# Reshaping a minibinder for an N-acyltransferase

Target, an N-acyltransferase protein: MFVRLALEEDTDAIIELARMNCEISTPHLTFSPEKVRETVQSYLEYASPTMFVVEHNREVIGLLVATINEYRHADGLYTTSEVIFVKPAYHGSRAAILLVRELIRWSERLGAIEITGGNDNRYKSERTAKFLEHFGFEQVGFFMRRTM

Starting minibinder: MTKEEKLDEYLELFYKVILEPEKYKATEAMKDRHMELGFAISGRNGDMTAEDLERIDDTLAEMIKEAEQ

Co-folded model of the target and the binder:
């Protein structure tokens, strides 16, 4: 089991992971495989967003999508974890640990001041926070959503 | 706790907490213990070799396949 940058051949696997994540985390939204494909293409062409995958025995079982951002009010850059998703059966495996380690290593190489992100879904928010705290993340606020 | 005992408990809790949580009435304490064992196994100070970790990953994948039958 290992983490790597996503490749073009991962596109269909990434779409499937995004579909699973949408059903679990944002069931009120209509999933668009075409929009995910466009996002993968943007990654391949412009490295924005950045995409990591974790694989085991040639199966892609997890995805991390991250962005590089500048502060509006201060010098420096920070990274944001937009998506961390592992196939549910692989929860509690090494998959999520390997993805977060790669996020941290990548952010360090960029000279990022900090990494932001957390659980942006309603499922197991408290457990996700405990998980991230093992990597030195701290809970600094609440994610808020208003349905229109 | 030995390396083997740590691994045996981790795999047992993976089965009970991840694969069959309703069957075994998985508690928050079991989930917490499973998470801590996961970090103990995958941590920088762990006694697991790269070969040990690959075997653990293969074992988990086999357990997942059996549960999906």

All structures and binding effects described here are computed predictions; none was measured in a laboratory.

## The binder's loop and the target's Gly92 region

The first step changes binder glycine 43, in a loop, to alanine. It comes out ahead in the prediction and becomes the incumbent, the design on which subsequent steps build. Both residues only graze target Arg101, so local contacts do not explain the gain.

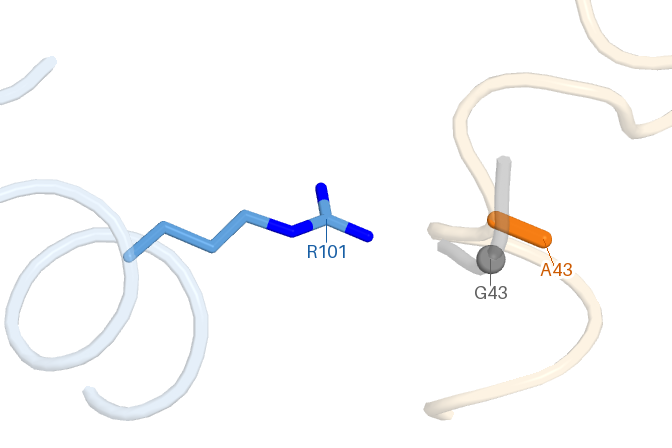
Glycine 43 to alanine near target Arg101, with the old residue gray, the new one orange and the target blue. Dashes in these pictures mark polar contacts in a single prediction; the description keeps to bonds found in a majority of the models.

Changing phenylalanine 14 to tyrosine in helix 1 and glutamate 36 to alanine in helix 2 underperforms badly in silico. Phe14 lay against target Gly92, and Glu36 hydrogen-bonded to target His134. The variant has no reliable pose, and either substitution could be responsible.

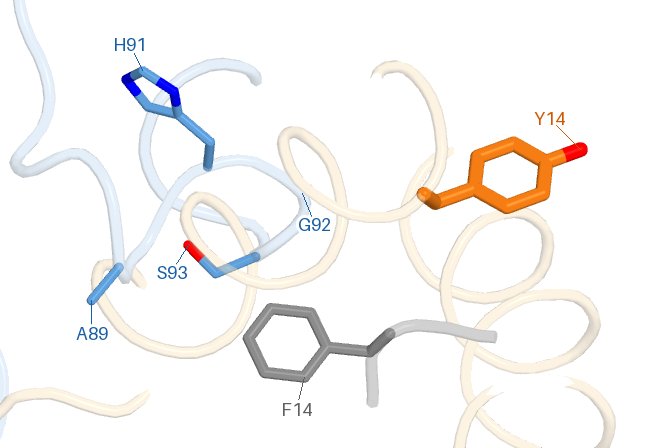
Phenylalanine 14 to tyrosine, overlaid on the incumbent's pose near target Gly92.

Glutamate 36 to methionine, paired with leucine 60 to phenylalanine in helix 3, is predicted to be very harmful. The complex cannot be modelled confidently. Methionine may forfeit the bond to target His134, or the ring may crowd target Ser93, where leucine rested.

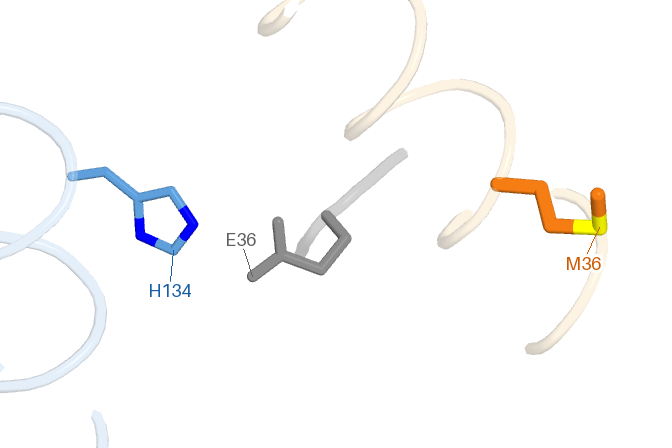
Glutamate 36 to methionine, overlaid on the incumbent's pose beside target His134.

Isoleucine 18 to alanine in helix 1, with histidine 34 to phenylalanine in helix 2, comes out far behind in the prediction. Alanine gives up most of isoleucine's packing against target His91 and Gly92. Phenylalanine touches Gly92 but cannot replace histidine's hydrogen bond to its backbone. The binder shifts, possibly through both losses.

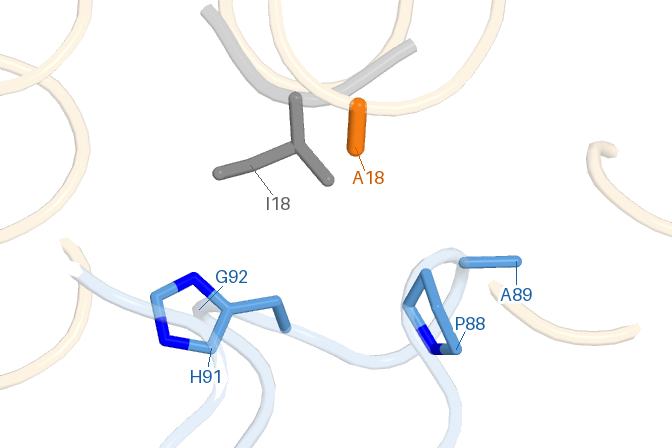
Isoleucine 18 to alanine near target His91 and Gly92.

The next step changes isoleucine 18 to glutamine and alanine 43 to aspartate. It outperforms the incumbent in silico, and both are kept. Glutamine still reaches target His91, and its amide adds a hydrogen bond to the backbone of target Pro88. Asp43 only brushes target Arg101, though their opposite charges may help.

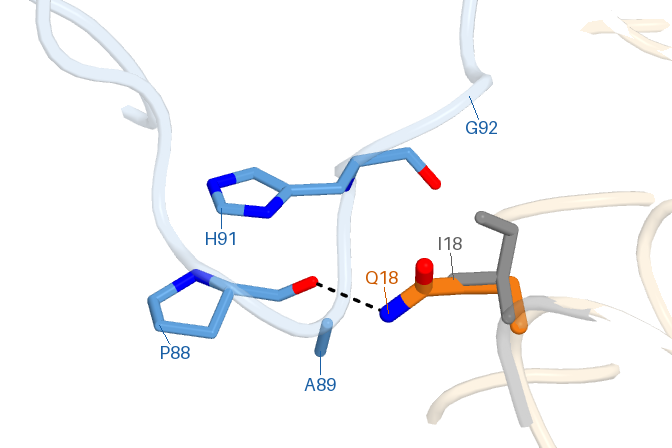
Isoleucine 18 to glutamine near target Pro88 and His91.

## Helix 3 and the target's aromatic patch

Lysine 31 to glutamine in helix 2, with aspartate 57 to tyrosine in helix 3, is predicted to be severely harmful. Lys31 leaned on target Arg127, while Asp57 formed a salt bridge with target Arg94 and hydrogen bonds with target Met1 and His56. No dependable pose emerges, but a bulky, neutral ring could disrupt that polar network.

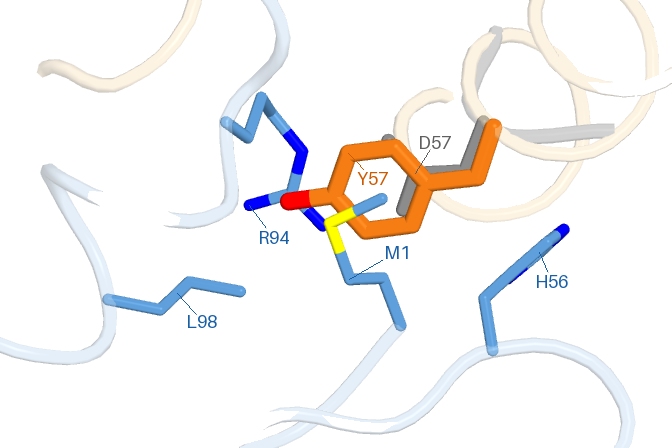
Aspartate 57 to tyrosine, overlaid on the incumbent's pose near target Met1, His56 and Arg94.

Isoleucine 64 to tryptophan, in helix 3, underperforms in silico. Its packing moves from target Ala89 and Tyr90 to Pro88 and Ala89, while binder Gln18 and His34 lose their hydrogen bonds to the target backbone. The large indole seems to disturb the fit nearby.

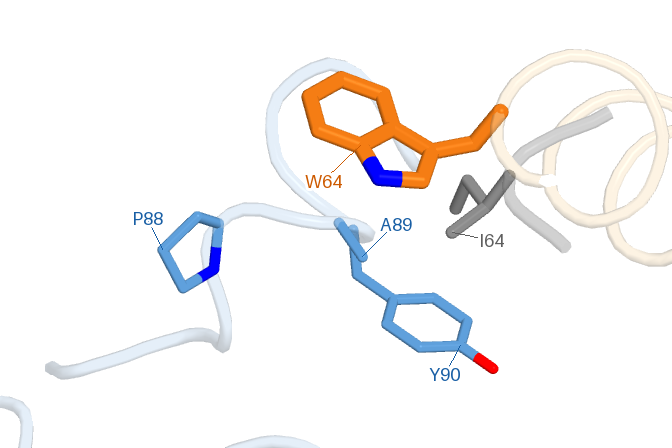
Isoleucine 64 to tryptophan beside target Pro88, Ala89 and Tyr90.

Together, phenylalanine 39 to isoleucine in helix 2 and leucine 53 to phenylalanine in helix 3 come out behind in the prediction. Both keep their target partners: Ile97, Phe131, His134 and Phe135 for position 39, and Arg94 for position 53. Isoleucine may fill the aromatic patch less well, though binder Glu36 also loses its bond to target His134.

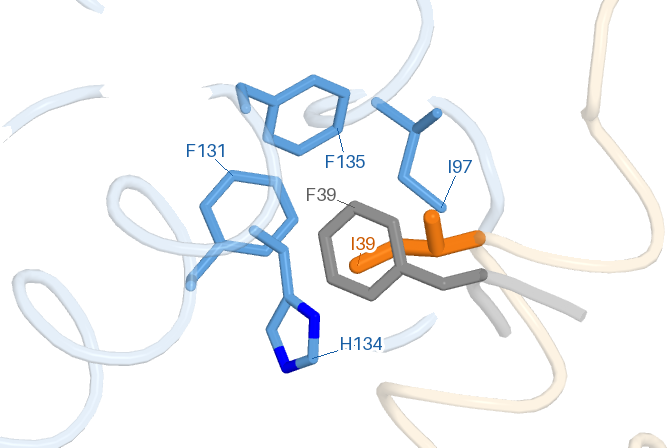
Phenylalanine 39 to isoleucine among target Ile97, Phe131, His134 and Phe135.

## The binding faces of helices 1 and 2

Glutamine 18 to methionine is predicted to be harmless but no improvement, so glutamine stays. Methionine trades the hydrogen bond to target Pro88 for packing against target Gly92 and still meets target His91. The two kinds of contact appear roughly interchangeable here.

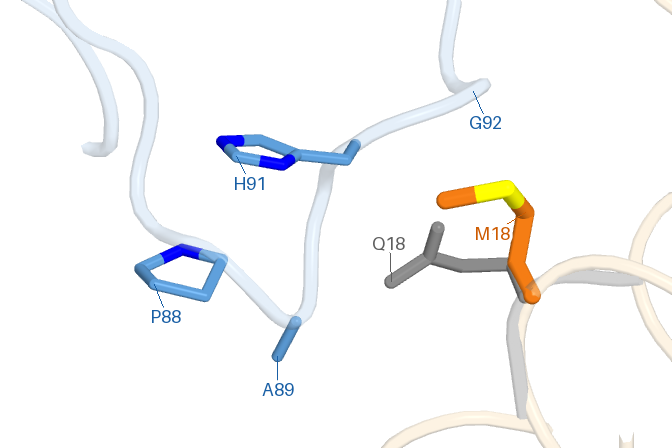
Glutamine 18 to methionine near target Pro88, His91 and Gly92.

With methionine 35 to valine in helix 2 and aspartate 58 to glutamate in helix 3, the design underperforms in silico. The long methionine spanned target Arg127, Lys130, Phe131 and His134, whereas valine scarcely reaches Arg127. Glutamate loses aspartate's hydrogen bond to target His56, and binder Asp32 loses its salt bridge to target Lys130. Any of these could matter.

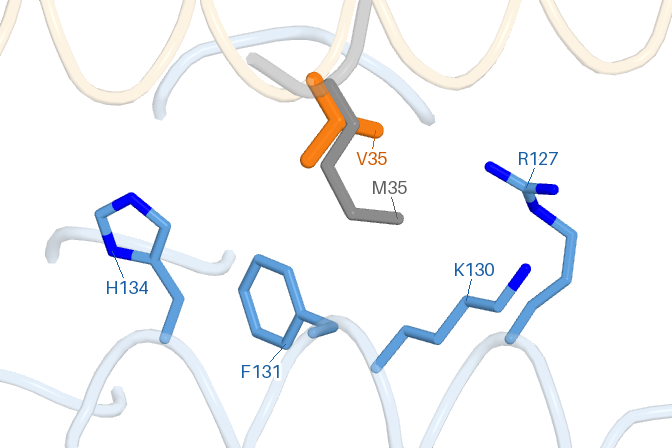
Methionine 35 to valine near target Arg127, Lys130, Phe131 and His134.

Leucine 7 to isoleucine in helix 1, with glycine 38 to leucine in helix 2, comes out ahead in the prediction, and both join the incumbent. Position 7 has no lasting target contact either way. Leu38, however, packs against target Gly92, Arg94 and Ile97, where glycine hardly made contact. Filling that space is the likelier cause, although it is not tested alone.

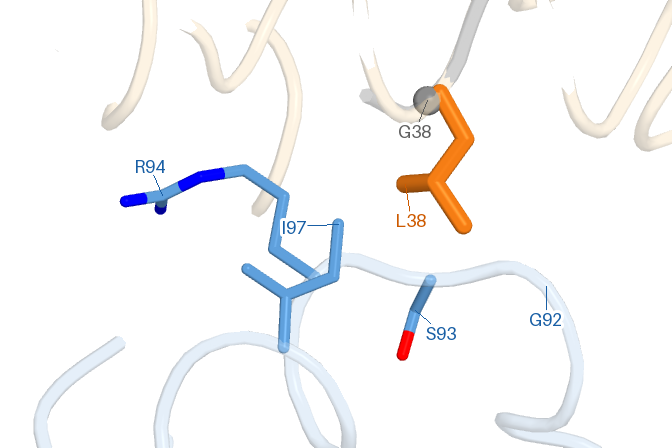
Glycine 38 to leucine near target Gly92, Arg94 and Ile97.

Two helix 2 substitutions, glutamate 28 to glutamine and phenylalanine 39 to glutamate, are predicted to be harmful together. Neutral Gln28 loses the salt bridge to target Arg127, as does binder Asp32. Glu39 hydrogen-bonds to target His134 but leaves target Ile97, Phe131 and Phe135, a greasy surface that probably suits a carboxylate poorly.

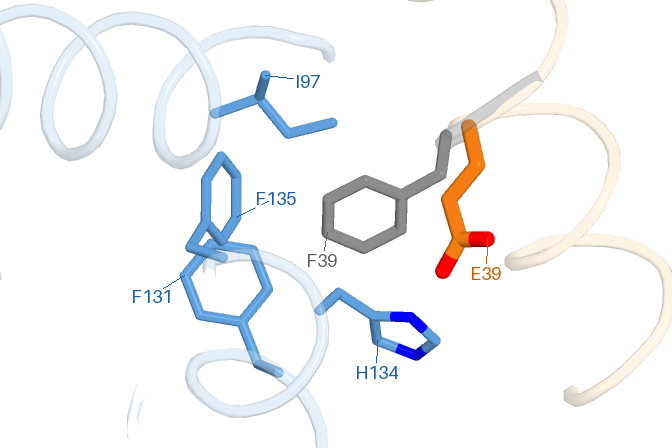
Phenylalanine 39 to glutamate near target Ile97, Phe131, His134 and Phe135.

Phenylalanine 14 to leucine with glutamate 28 to tyrosine falls far behind in the prediction. Without a trustworthy pose, the cause is uncertain: tyrosine cannot form the salt bridge to target Arg127, and leucine lacks the flat face that covered target Gly92.

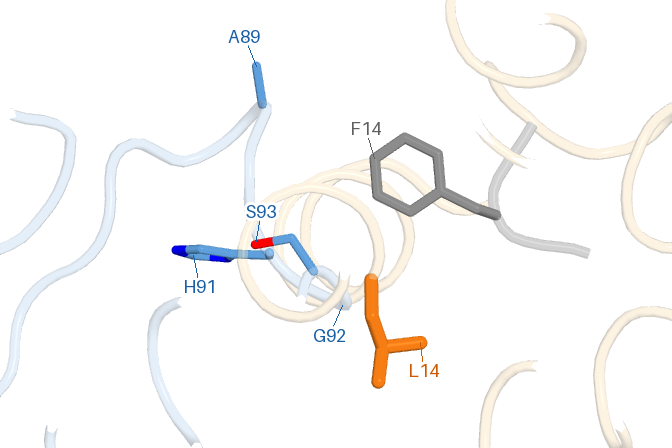
Phenylalanine 14 to leucine, overlaid on the incumbent's pose near target Gly92.

## Around target Ile97 and Arg101

Serine 42 to threonine, in helix 2, comes out level in the prediction and is not kept. Threonine preserves the packing against target Ile97 and the bond from its own backbone to target Arg101. It also touches target Arg94, with no evident benefit.

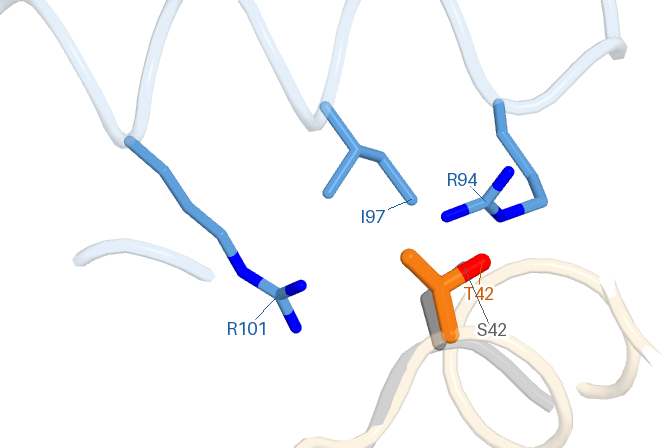
Serine 42 to threonine beside target Arg94, Ile97 and Arg101.

Leucine 19 to methionine in helix 1 and arginine 44 to leucine in the loop roughly match the incumbent in silico, so it stands. Position 19 loses a faint contact with target Ala89. Leu44 still rests on target Arg101 and removes a positive charge beside it, without any net gain for the pair.

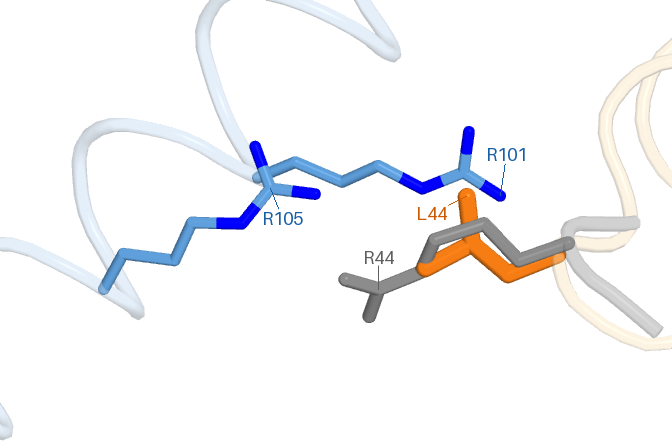
Arginine 44 to leucine near target Arg101 and Arg105.

## The target loop from His91 to Ser93

Tyrosine 10 to valine in helix 1, with aspartate 58 to tyrosine, underperforms heavily in silico. Tyr10 hydrogen-bonded to the backbone of target Gly92, and Asp58 to target His56. The variant cannot be placed with confidence, but valine has no hydroxyl to offer, and both bonds may be gone.

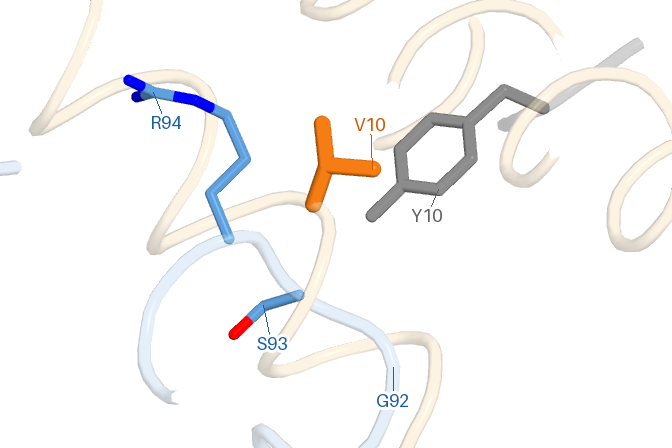
Tyrosine 10 to valine, overlaid on the incumbent's pose near target Gly92.

Changing leucine 38 to histidine and arginine 44 to glutamine is predicted to be very harmful. His38 gains a hydrogen bond to the backbone of target Ser93 but leaves target Arg94, and binder His34 loses its bond to target Gly92. Gln44 still touches target Arg101. Since position 44 accepted leucine earlier, the polar ring at 38 is the stronger suspect.

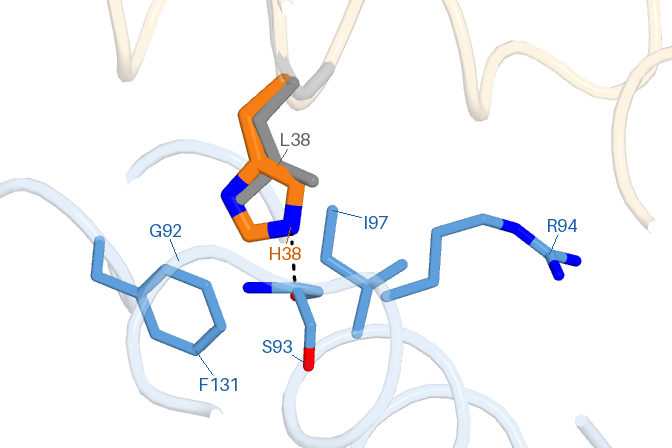
Leucine 38 to histidine among target Gly92, Ser93, Arg94 and Ile97.

Phenylalanine 14 to histidine is predicted to be neutral, leaving the incumbent in place. Packing against target Gly92 gives way to a hydrogen bond with the backbone of target Ala89, while binder His34 loses its bond to Gly92. Gains and losses may cancel.

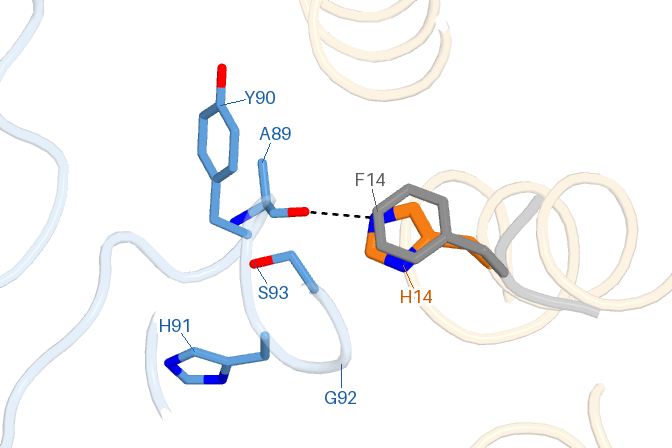
Phenylalanine 14 to histidine near target Ala89 and Gly92.

Phenylalanine 14 to tryptophan with leucine 60 to isoleucine comes out about even in the prediction, and neither is adopted. Tryptophan covers target Gly92 and hydrogen-bonds to the backbone of target His91. Isoleucine keeps target Ser93 and adds target Tyr90. Extra contacts alone do not guarantee a better design.

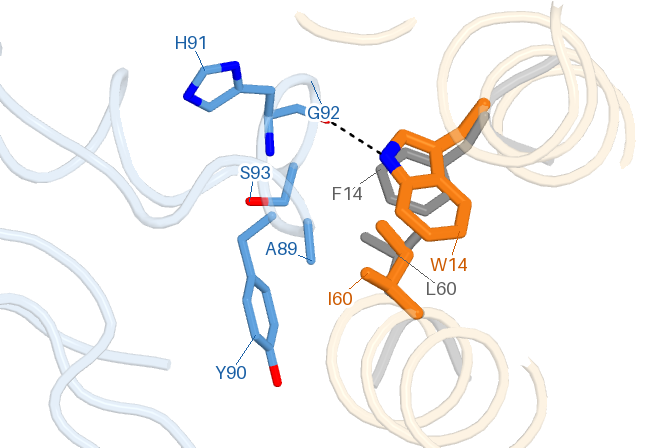
Phenylalanine 14 to tryptophan and leucine 60 to isoleucine along target Ala89 to Ser93.

## The whole interface

The best design carries leucine 7 to isoleucine, isoleucine 18 to glutamine, glycine 38 to leucine and glycine 43 to aspartate. It comes out far ahead of the start in the prediction, with a confidently modelled interface.

Final sequence: MTKEEKIDEYLELFYKVQLEPEKYKATEAMKDRHMELLFAISDRNGDMTAEDLERIDDTLAEMIKEAEQ

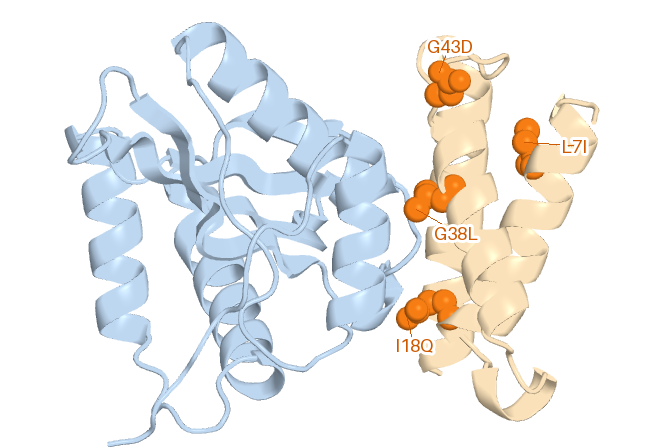
The final complex, with the target pale blue, the binder pale orange and side chains that differ from the start as orange spheres.

The predictions favor a hydrophobic center on binder helix 2: a long Met35, an aliphatic Leu38 and an aromatic Phe39, together covering target Ile97, Phe131, His134 and Phe135. Along the target backbone from Pro88 to Gly92, they favor hydrogen bonds from binder Tyr10 and His34, a long glutamine or methionine at 18, and phenylalanine, histidine or tryptophan at 14. They also favor keeping the binder's acidic side chains, with Glu28 and Asp32 facing target Arg127, Asp57 facing target Arg94 and Asp58 facing target His56. Binder positions 42 and 44 appear more forgiving.

The predictions disfavor tryptophan at binder position 64. On the less certain evidence of paired substitutions, they also argue against short side chains at 18 and 35, polar ones at 38 and 39, tyrosine or leucine at 14, replacing Glu36, and aromatic rings at 53, 57, 58 and 60.